Binding this site on the flagellar protein FlbD from Ligilactobacillus is a problem in mixed chemistry. Its strands and loops set greasy side chains, prolines and a tryptophan among charged and hydroxyl-bearing groups. A binder, here a 71-residue minibinder, has to cover the nonpolar patches without stranding polar groups away from water. Every structure and effect below is computed, with outcomes judged from a predicted interface rather than measured.

Target sequence: MIELTAWSGEKFYLNPDMIVRIDERPDTVITLTDGTPIVVKDTAKEAVEKITAYRRLVFSGLLDANATEDDYKSSENDRELGENG

Starting binder, the first lead: PPLPKFKALDPNYEVFDPYPLTDLNGNPMYVIRLKKGDKIFGAAGSVDGDYLIAYFIDANARLREITAKRQ

Predicted starting complex, target first:
Amino acid sequence: MIELTAWSGEKFYLNPDMIVRIDERPDTVITLTDGTPIVVKDTAKEAVEKITAYRRLVFSGLLDANATEDDYKSSENDRELGENG
Amino acid sequence: PPLPKFKALDPNYEVFDPYPLTDLNGNPMYVIRLKKGDKIFGAAGSVDGDYLIAYFIDANARLREITAKRQ
């Protein structure tokens, strides 16, 4: 999940895998896979940075899980980086 | 051409500052501001005839739909 700020200032969390496109003209509009648009105060650059950081974390967790799980072969024990619980 | 004006069907909301965009399919959409009391929201949505069907994050951080009529 990434944290975004609605145009009204309310914080909310979004699964970035649901994002199809981001427009900034001048407002930042995030379009979801079902076509739903959400207007946010985050700039397009800020949103992309948050998405990139999220995906880097997930990718690193998958690489670490695969490297440590080669002999174990269990997806239930897949650990996210920094996740505990 | 001048920007359209919209009036929300819900009388608690006032629509202002419409700005045009294009959706994923090349169809018209608008970004708008919604005012309810002293709170202002950013919303966006697609046009269906005389109506704008828009979405915004409300004061409770919930995704809401609102319908507004072109004036």

## Design 1: L24A

Leu24, in a binder loop, lies against target Val20, Arg21 and Thr31. If L24A were adopted, would it be worth keeping for predicted binding?

Result: Not especially; predicted binding barely changes. Alanine reaches only Arg21. Binder Tyr19 also loses its packing and backbone hydrogen bond with target Arg25, and binder Leu21 leaves target Val29. These contacts seem to contribute little.

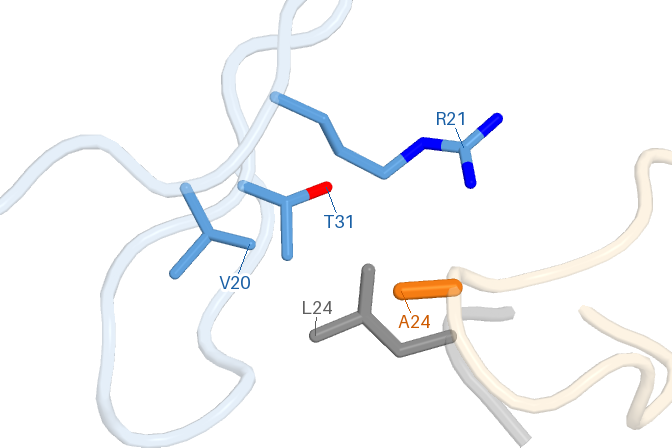
L24A beside target Val20, Arg21 and Thr31, with the old side chain gray, the new one orange and target residues blue. Each close-up shows one of several predicted models, with close polar atoms joined by dashes; the text goes by what most predictions agree on, which may be fewer bonds.

## Design 2: R33F

Arg33, on binder strand 4, rests on target Trp7 and forms a salt bridge with Asp27. How does R33F look for modelled binding?

Result: Unremarkable, with modelled binding about level. Phenylalanine keeps the Trp7 contact, while the salt bridge and binder Tyr19's hydrogen bond disappear. Packing between nonpolar rings may make up the difference.

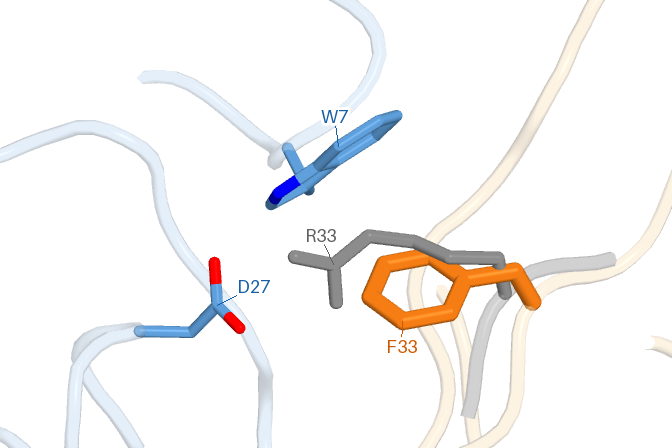
R33F with target Trp7 and Asp27.

## Design 3: V31L

Val31, also on binder strand 4, only grazes target Asp27, Val29 and Val39. Does V31L make the binder bind better in the prediction?

Result: No, predicted binding stays about the same. Leucine reaches Asp27 and Val39, but binder Tyr19 loses its hydrogen bond and binder Leu21 its contact with target Val29. Gains and losses may cancel.

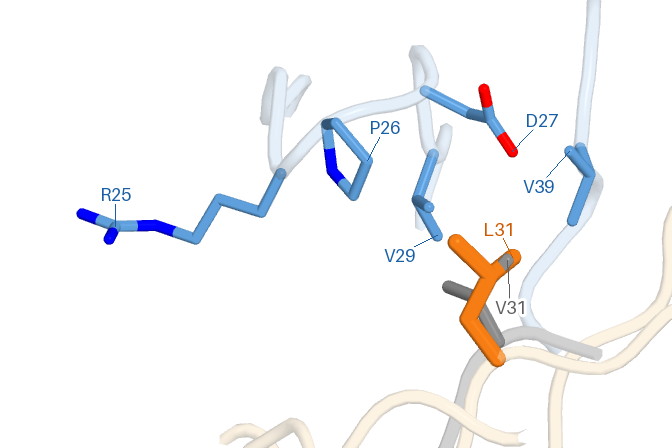
V31L among target Arg25, Pro26, Asp27, Val29 and Val39.

## Design 4: Y55L

Tyr55, on binder strand 6, covers target Thr36 and Pro37. Does Y55L push the expected affinity up or down?

Result: Down, in the prediction. Leucine holds Thr36 but loses Pro37. Aromatic faces pack well against proline rings, so the tyrosine probably offers a fit that a shorter, branched side chain cannot.

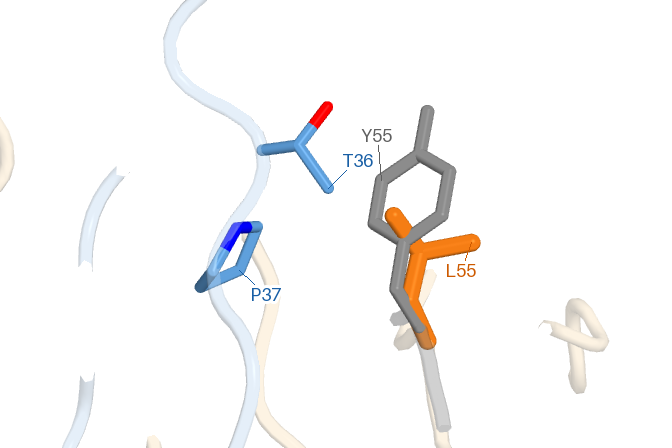
Y55L with target Thr36 and Pro37.

## Design 5: G42D

Gly42, on binder strand 5, makes only glancing contact with target Trp7 and Val39. Would G42D be worth keeping for modelled binding?

Result: No, modelled binding declines sharply, and no reliable bound arrangement emerges. With no contacts to read, the cause is uncertain. Aspartate plausibly forces bulk and charge into a tight, largely nonpolar space.

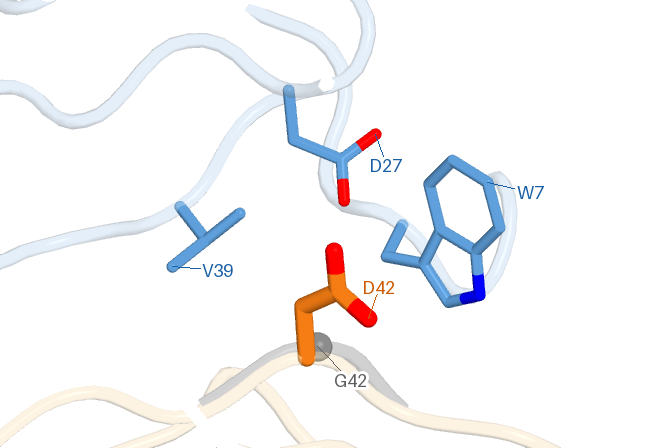
G42D near target Trp7, Asp27 and Val39.

## Design 6: A44M

Ala44, further along binder strand 5, sits against target Pro37. How does A44M look for predicted binding?

Result: Very poor; predicted binding deteriorates greatly, and the binder cannot be placed with confidence. Methionine is nonpolar like alanine, so its length is the likelier problem.

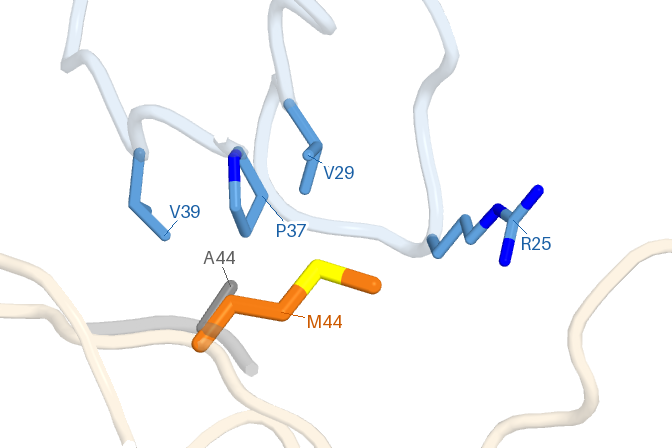
A44M near target Arg25, Val29, Pro37 and Val39.

## Design 7: L24I

The current lead is still the starting binder, whose Leu24 touches target Val20, Arg21 and Thr31. Does L24I improve computed binding?

Result: No, computed binding is much as before. Isoleucine keeps Val20 and Arg21 and gives up Thr31, suggesting that this loop position does not depend on leucine's exact shape.

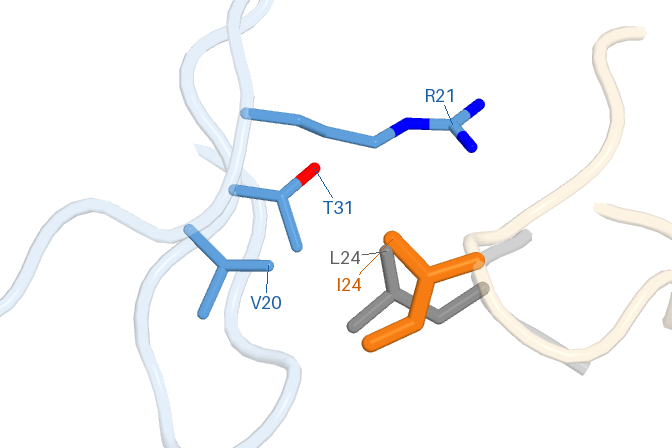
L24I beside target Val20, Arg21 and Thr31.

## Design 8: L24H

L24H puts a polar ring where the binder's leucine meets target Val20, Arg21 and Thr31. Which way does it move the predicted affinity?

Result: Neither direction, it seems. Histidine touches Val20 and Arg21 but not Thr31, and binder Leu21 slips off target Val29. The position may be exposed enough to water to accept some polarity.

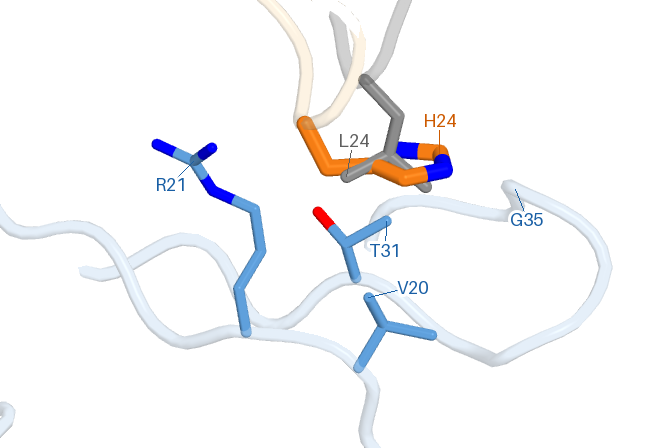
L24H with target Val20, Arg21, Thr31 and Gly35.

## Design 9: R33N

Binder Arg33 both lies on target Trp7 and pairs with Asp27. If R33N were adopted, would predicted binding justify keeping it?

Result: No, predicted binding declines. Asparagine has no salt bridge and hardly reaches Trp7. Phenylalanine gave up the bridge without apparent cost, so losing the tryptophan packing as well probably makes the difference.

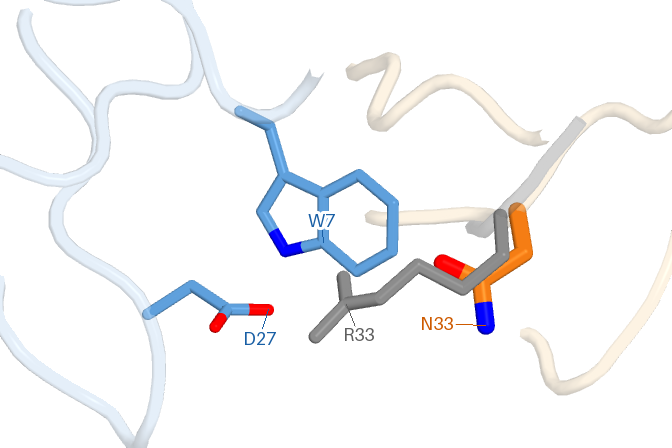
R33N with target Trp7 and Asp27.

## Design 10: A44V

A44V adds two methyl groups to the binder alanine that meets target Pro37. How does it look for modelled binding?

Result: Poor; modelled binding weakens. Valine touches more of the target, meeting Val29, Pro37, Ile38 and Val39. However, binder Tyr19 loses its hold on target Arg25, and binder Leu21 leaves Val29. Taken with the methionine result, this suggests that extra bulk here disturbs how the binder sits.

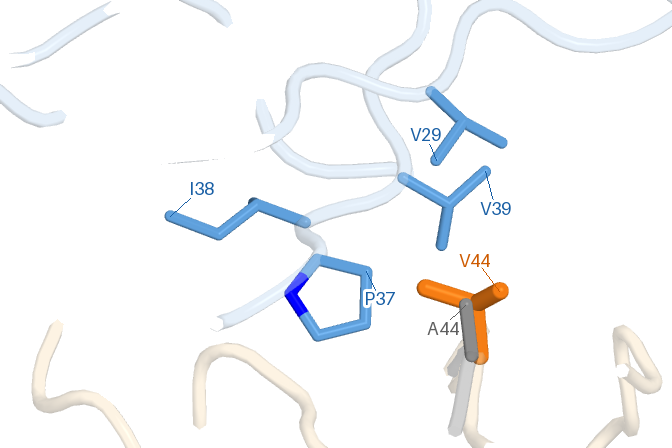
A44V among target Val29, Pro37, Ile38 and Val39.

## Design 11: G45P

Gly45, on binder strand 5, just brushes target Pro37. Does G45P give better predicted binding?

Result: No, it is predicted to bind far worse, with no trustworthy model of the complex. Proline removes a backbone hydrogen bond donor and restricts backbone angles, so it may distort the strand or simply crowd the target.

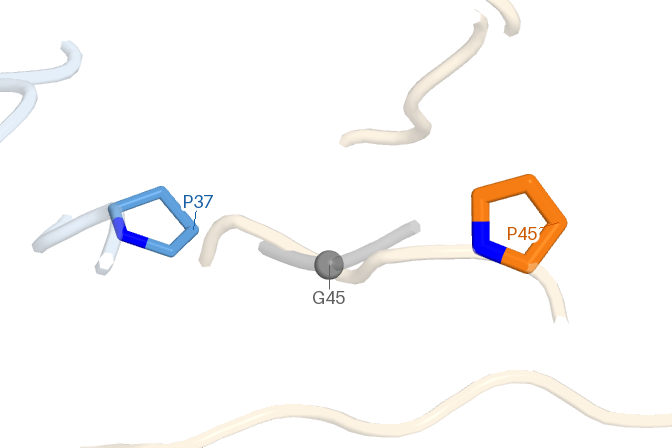
G45P near target Pro37, with the variant laid onto the earlier design's pose.

## Design 12: A43R

Ala43, on the same binder strand, has only slight contact with target Val39. Does A43R raise or lower the expected affinity?

Result: Expected affinity falls steeply, and the prediction finds no convincing way to seat the binder. A long, charged side chain probably lacks room. Sparse contact evidently need not mean there is space to fill.

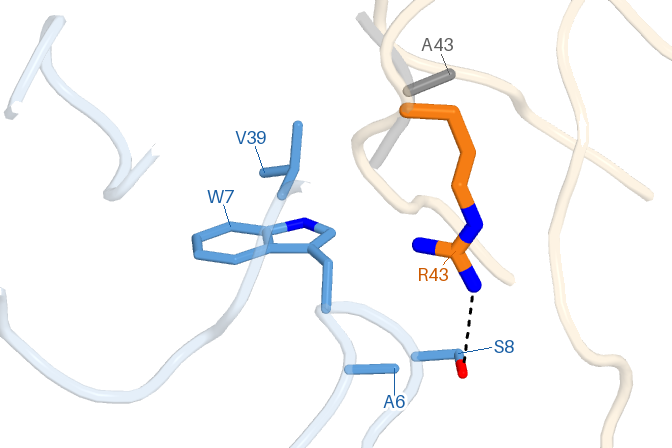
A43R near target Ala6, Trp7, Ser8 and Val39.

## Design 13: F41Y

Phe41, on binder strand 5, leans on Ser8 in a target loop. Would F41Y be worth keeping for predicted binding?

Result: Yes, predicted binding improves, and this design becomes the current lead. Tyrosine meets the same Ser8 and shows no new hydrogen bond to the target, so the contacts do not explain the gain. Its hydroxyl may be better suited to polar surroundings.

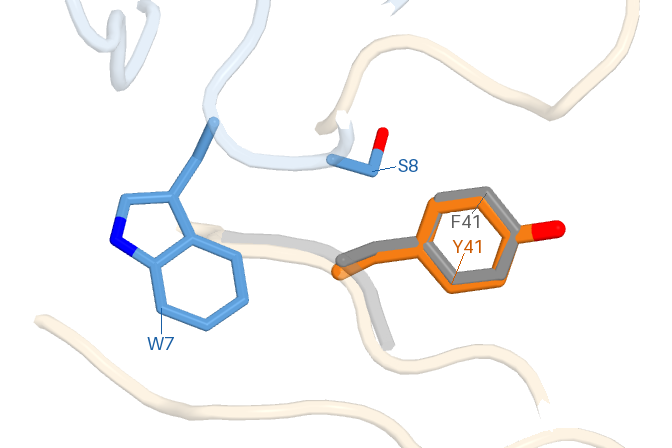
F41Y with target Trp7 and Ser8.

## Design 14: R33H

In the current lead, now carrying F41Y, Arg33 still engages target Trp7 and Asp27. How does R33H look for computed binding?

Result: Poor; computed binding drops. Histidine stays on Trp7 but forms no salt bridge. Its smaller, more polar ring may compensate less well than phenylalanine's, although that substitution was made in a different lead.

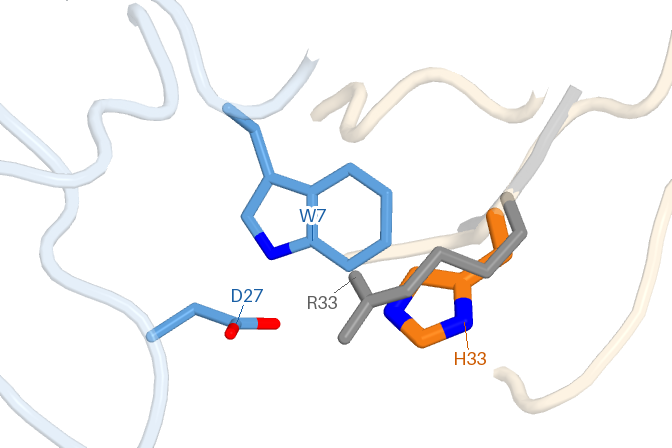
R33H with target Trp7 and Asp27.

## Design 15: R33Y

R33Y offers a ring and a hydroxyl in place of the binder arginine that contacts target Trp7 and Asp27. Is the binder predicted to bind better?

Result: No, it is predicted to bind worse, even though tyrosine lies on Trp7 and hydrogen-bonds to Asp27. A neutral hydroxyl may be a weak replacement for a charged partner, but the contacts leave unexplained why phenylalanine held level in the earlier lead.

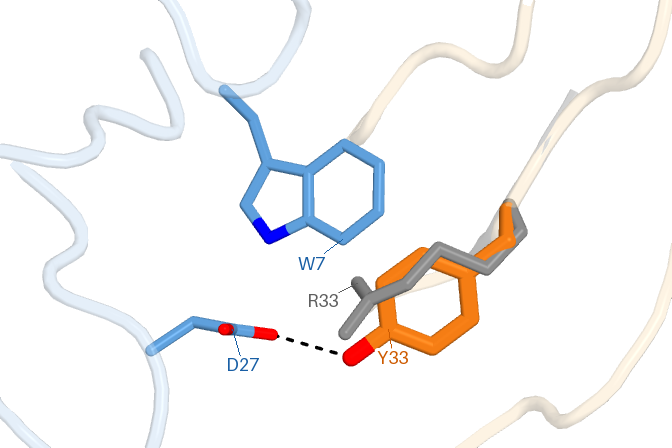
R33Y with target Trp7 and Asp27.

## Design 16: I40P

Ile40, on binder strand 5, presses against target Trp7. Does I40P push the modelled affinity up or down?

Result: Modelled affinity goes up, and the current lead now carries both F41Y and I40P. Proline keeps the Trp7 contact, and binder Val31 gains one with target Pro26. The compact ring may fit the tryptophan well while stiffening the backbone. The contrast with G45P shows how much proline's effect depends on its position.

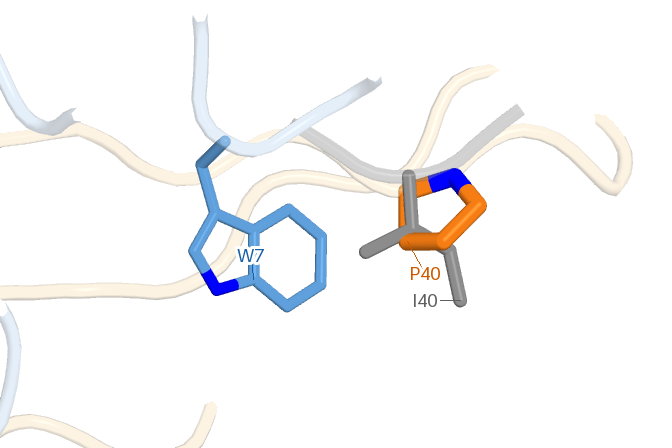
I40P with target Trp7.

## Design 17: P40Y

The current lead's Pro40 rests on target Trp7. If P40Y were adopted, would it be worth keeping for expected binding?

Result: No, expected binding declines greatly. Tyrosine still touches Trp7, while binder Val31 loses target Pro26 and binder Leu21 gains Arg25. These shifts hardly explain so large a fall. With isoleucine intermediate between the two, the position may prefer a compact side chain.

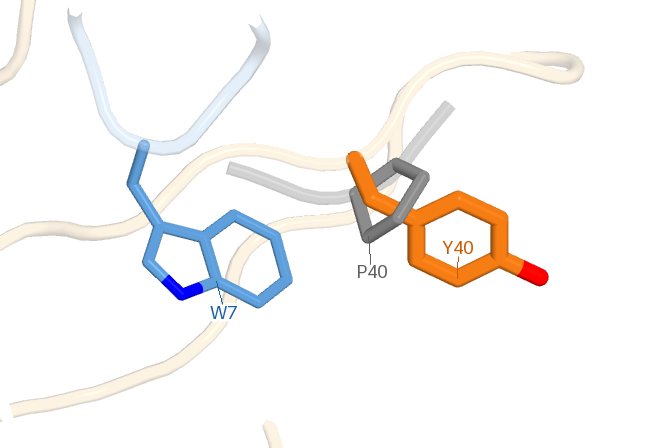
P40Y with target Trp7.

## Design 18: L24F

Leu24 of the current lead still meets target Val20, Arg21 and Thr31. How does L24F look for predicted binding?

Result: Poor; predicted binding deteriorates. Phenylalanine retains only Arg21. Binder Thr22 loses its backbone hydrogen bond to that arginine, and binder Val31 leaves target Pro26, although binder Tyr19 gains packing and hydrogen bonds with target Asp27. Alanine also kept only Arg21 without apparent harm in the starting binder, so the larger ring may be shifting the loop.

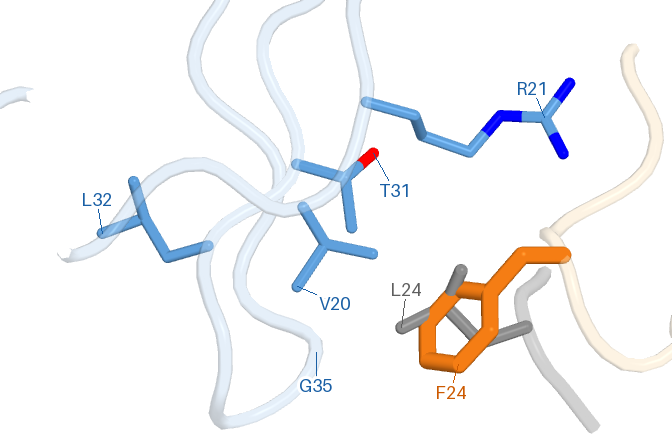
L24F with target Val20, Arg21, Thr31, Leu32 and Gly35.

## What the target asks of a binder

The best design overall is Design 16, which combines F41Y and I40P. It is predicted to bind better than the starting binder, with a confidently modelled interface.

Final sequence: PPLPKFKALDPNYEVFDPYPLTDLNGNPMYVIRLKKGDKPYGAAGSVDGDYLIAYFIDANARLREITAKRQ

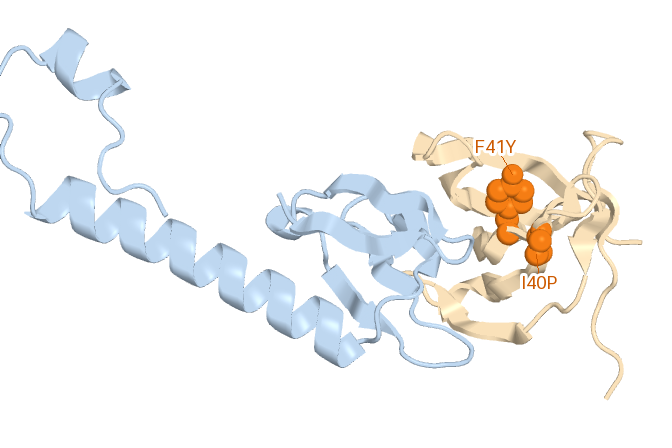
The final complex, with the target pale blue, the binder pale orange and the side chains that differ from the start as orange spheres.

Around target Trp7 and Ser8, the predictions favor a compact proline at binder position 40, tyrosine at 41 and arginine at 33. That arginine serves both Trp7 and Asp27, and only phenylalanine matched it among the replacements tried. At target Thr36 and Pro37, the predictions favor the aromatic binder Tyr55 over leucine, with a small alanine at binder position 44.

Binder Ile57 and Leu63 add nonpolar cover around target Ile38, and binder Met29 meets Pro37. Binder Tyr19, Leu21 and Val31 gather on target Pro26, binder Thr22 hydrogen-bonds to target Arg21, and binder Lys39 pairs with target Glu10. Of these, only Val31 was varied, so their individual worth is uncertain.

Above all, the predictions favor leaving the binder's glycines and alanines at 42 to 45 small, since every larger replacement tried there did worse. They also argue against tyrosine at 40 and phenylalanine at the otherwise tolerant position 24. On this target, a close fit appears to matter more than added contacts.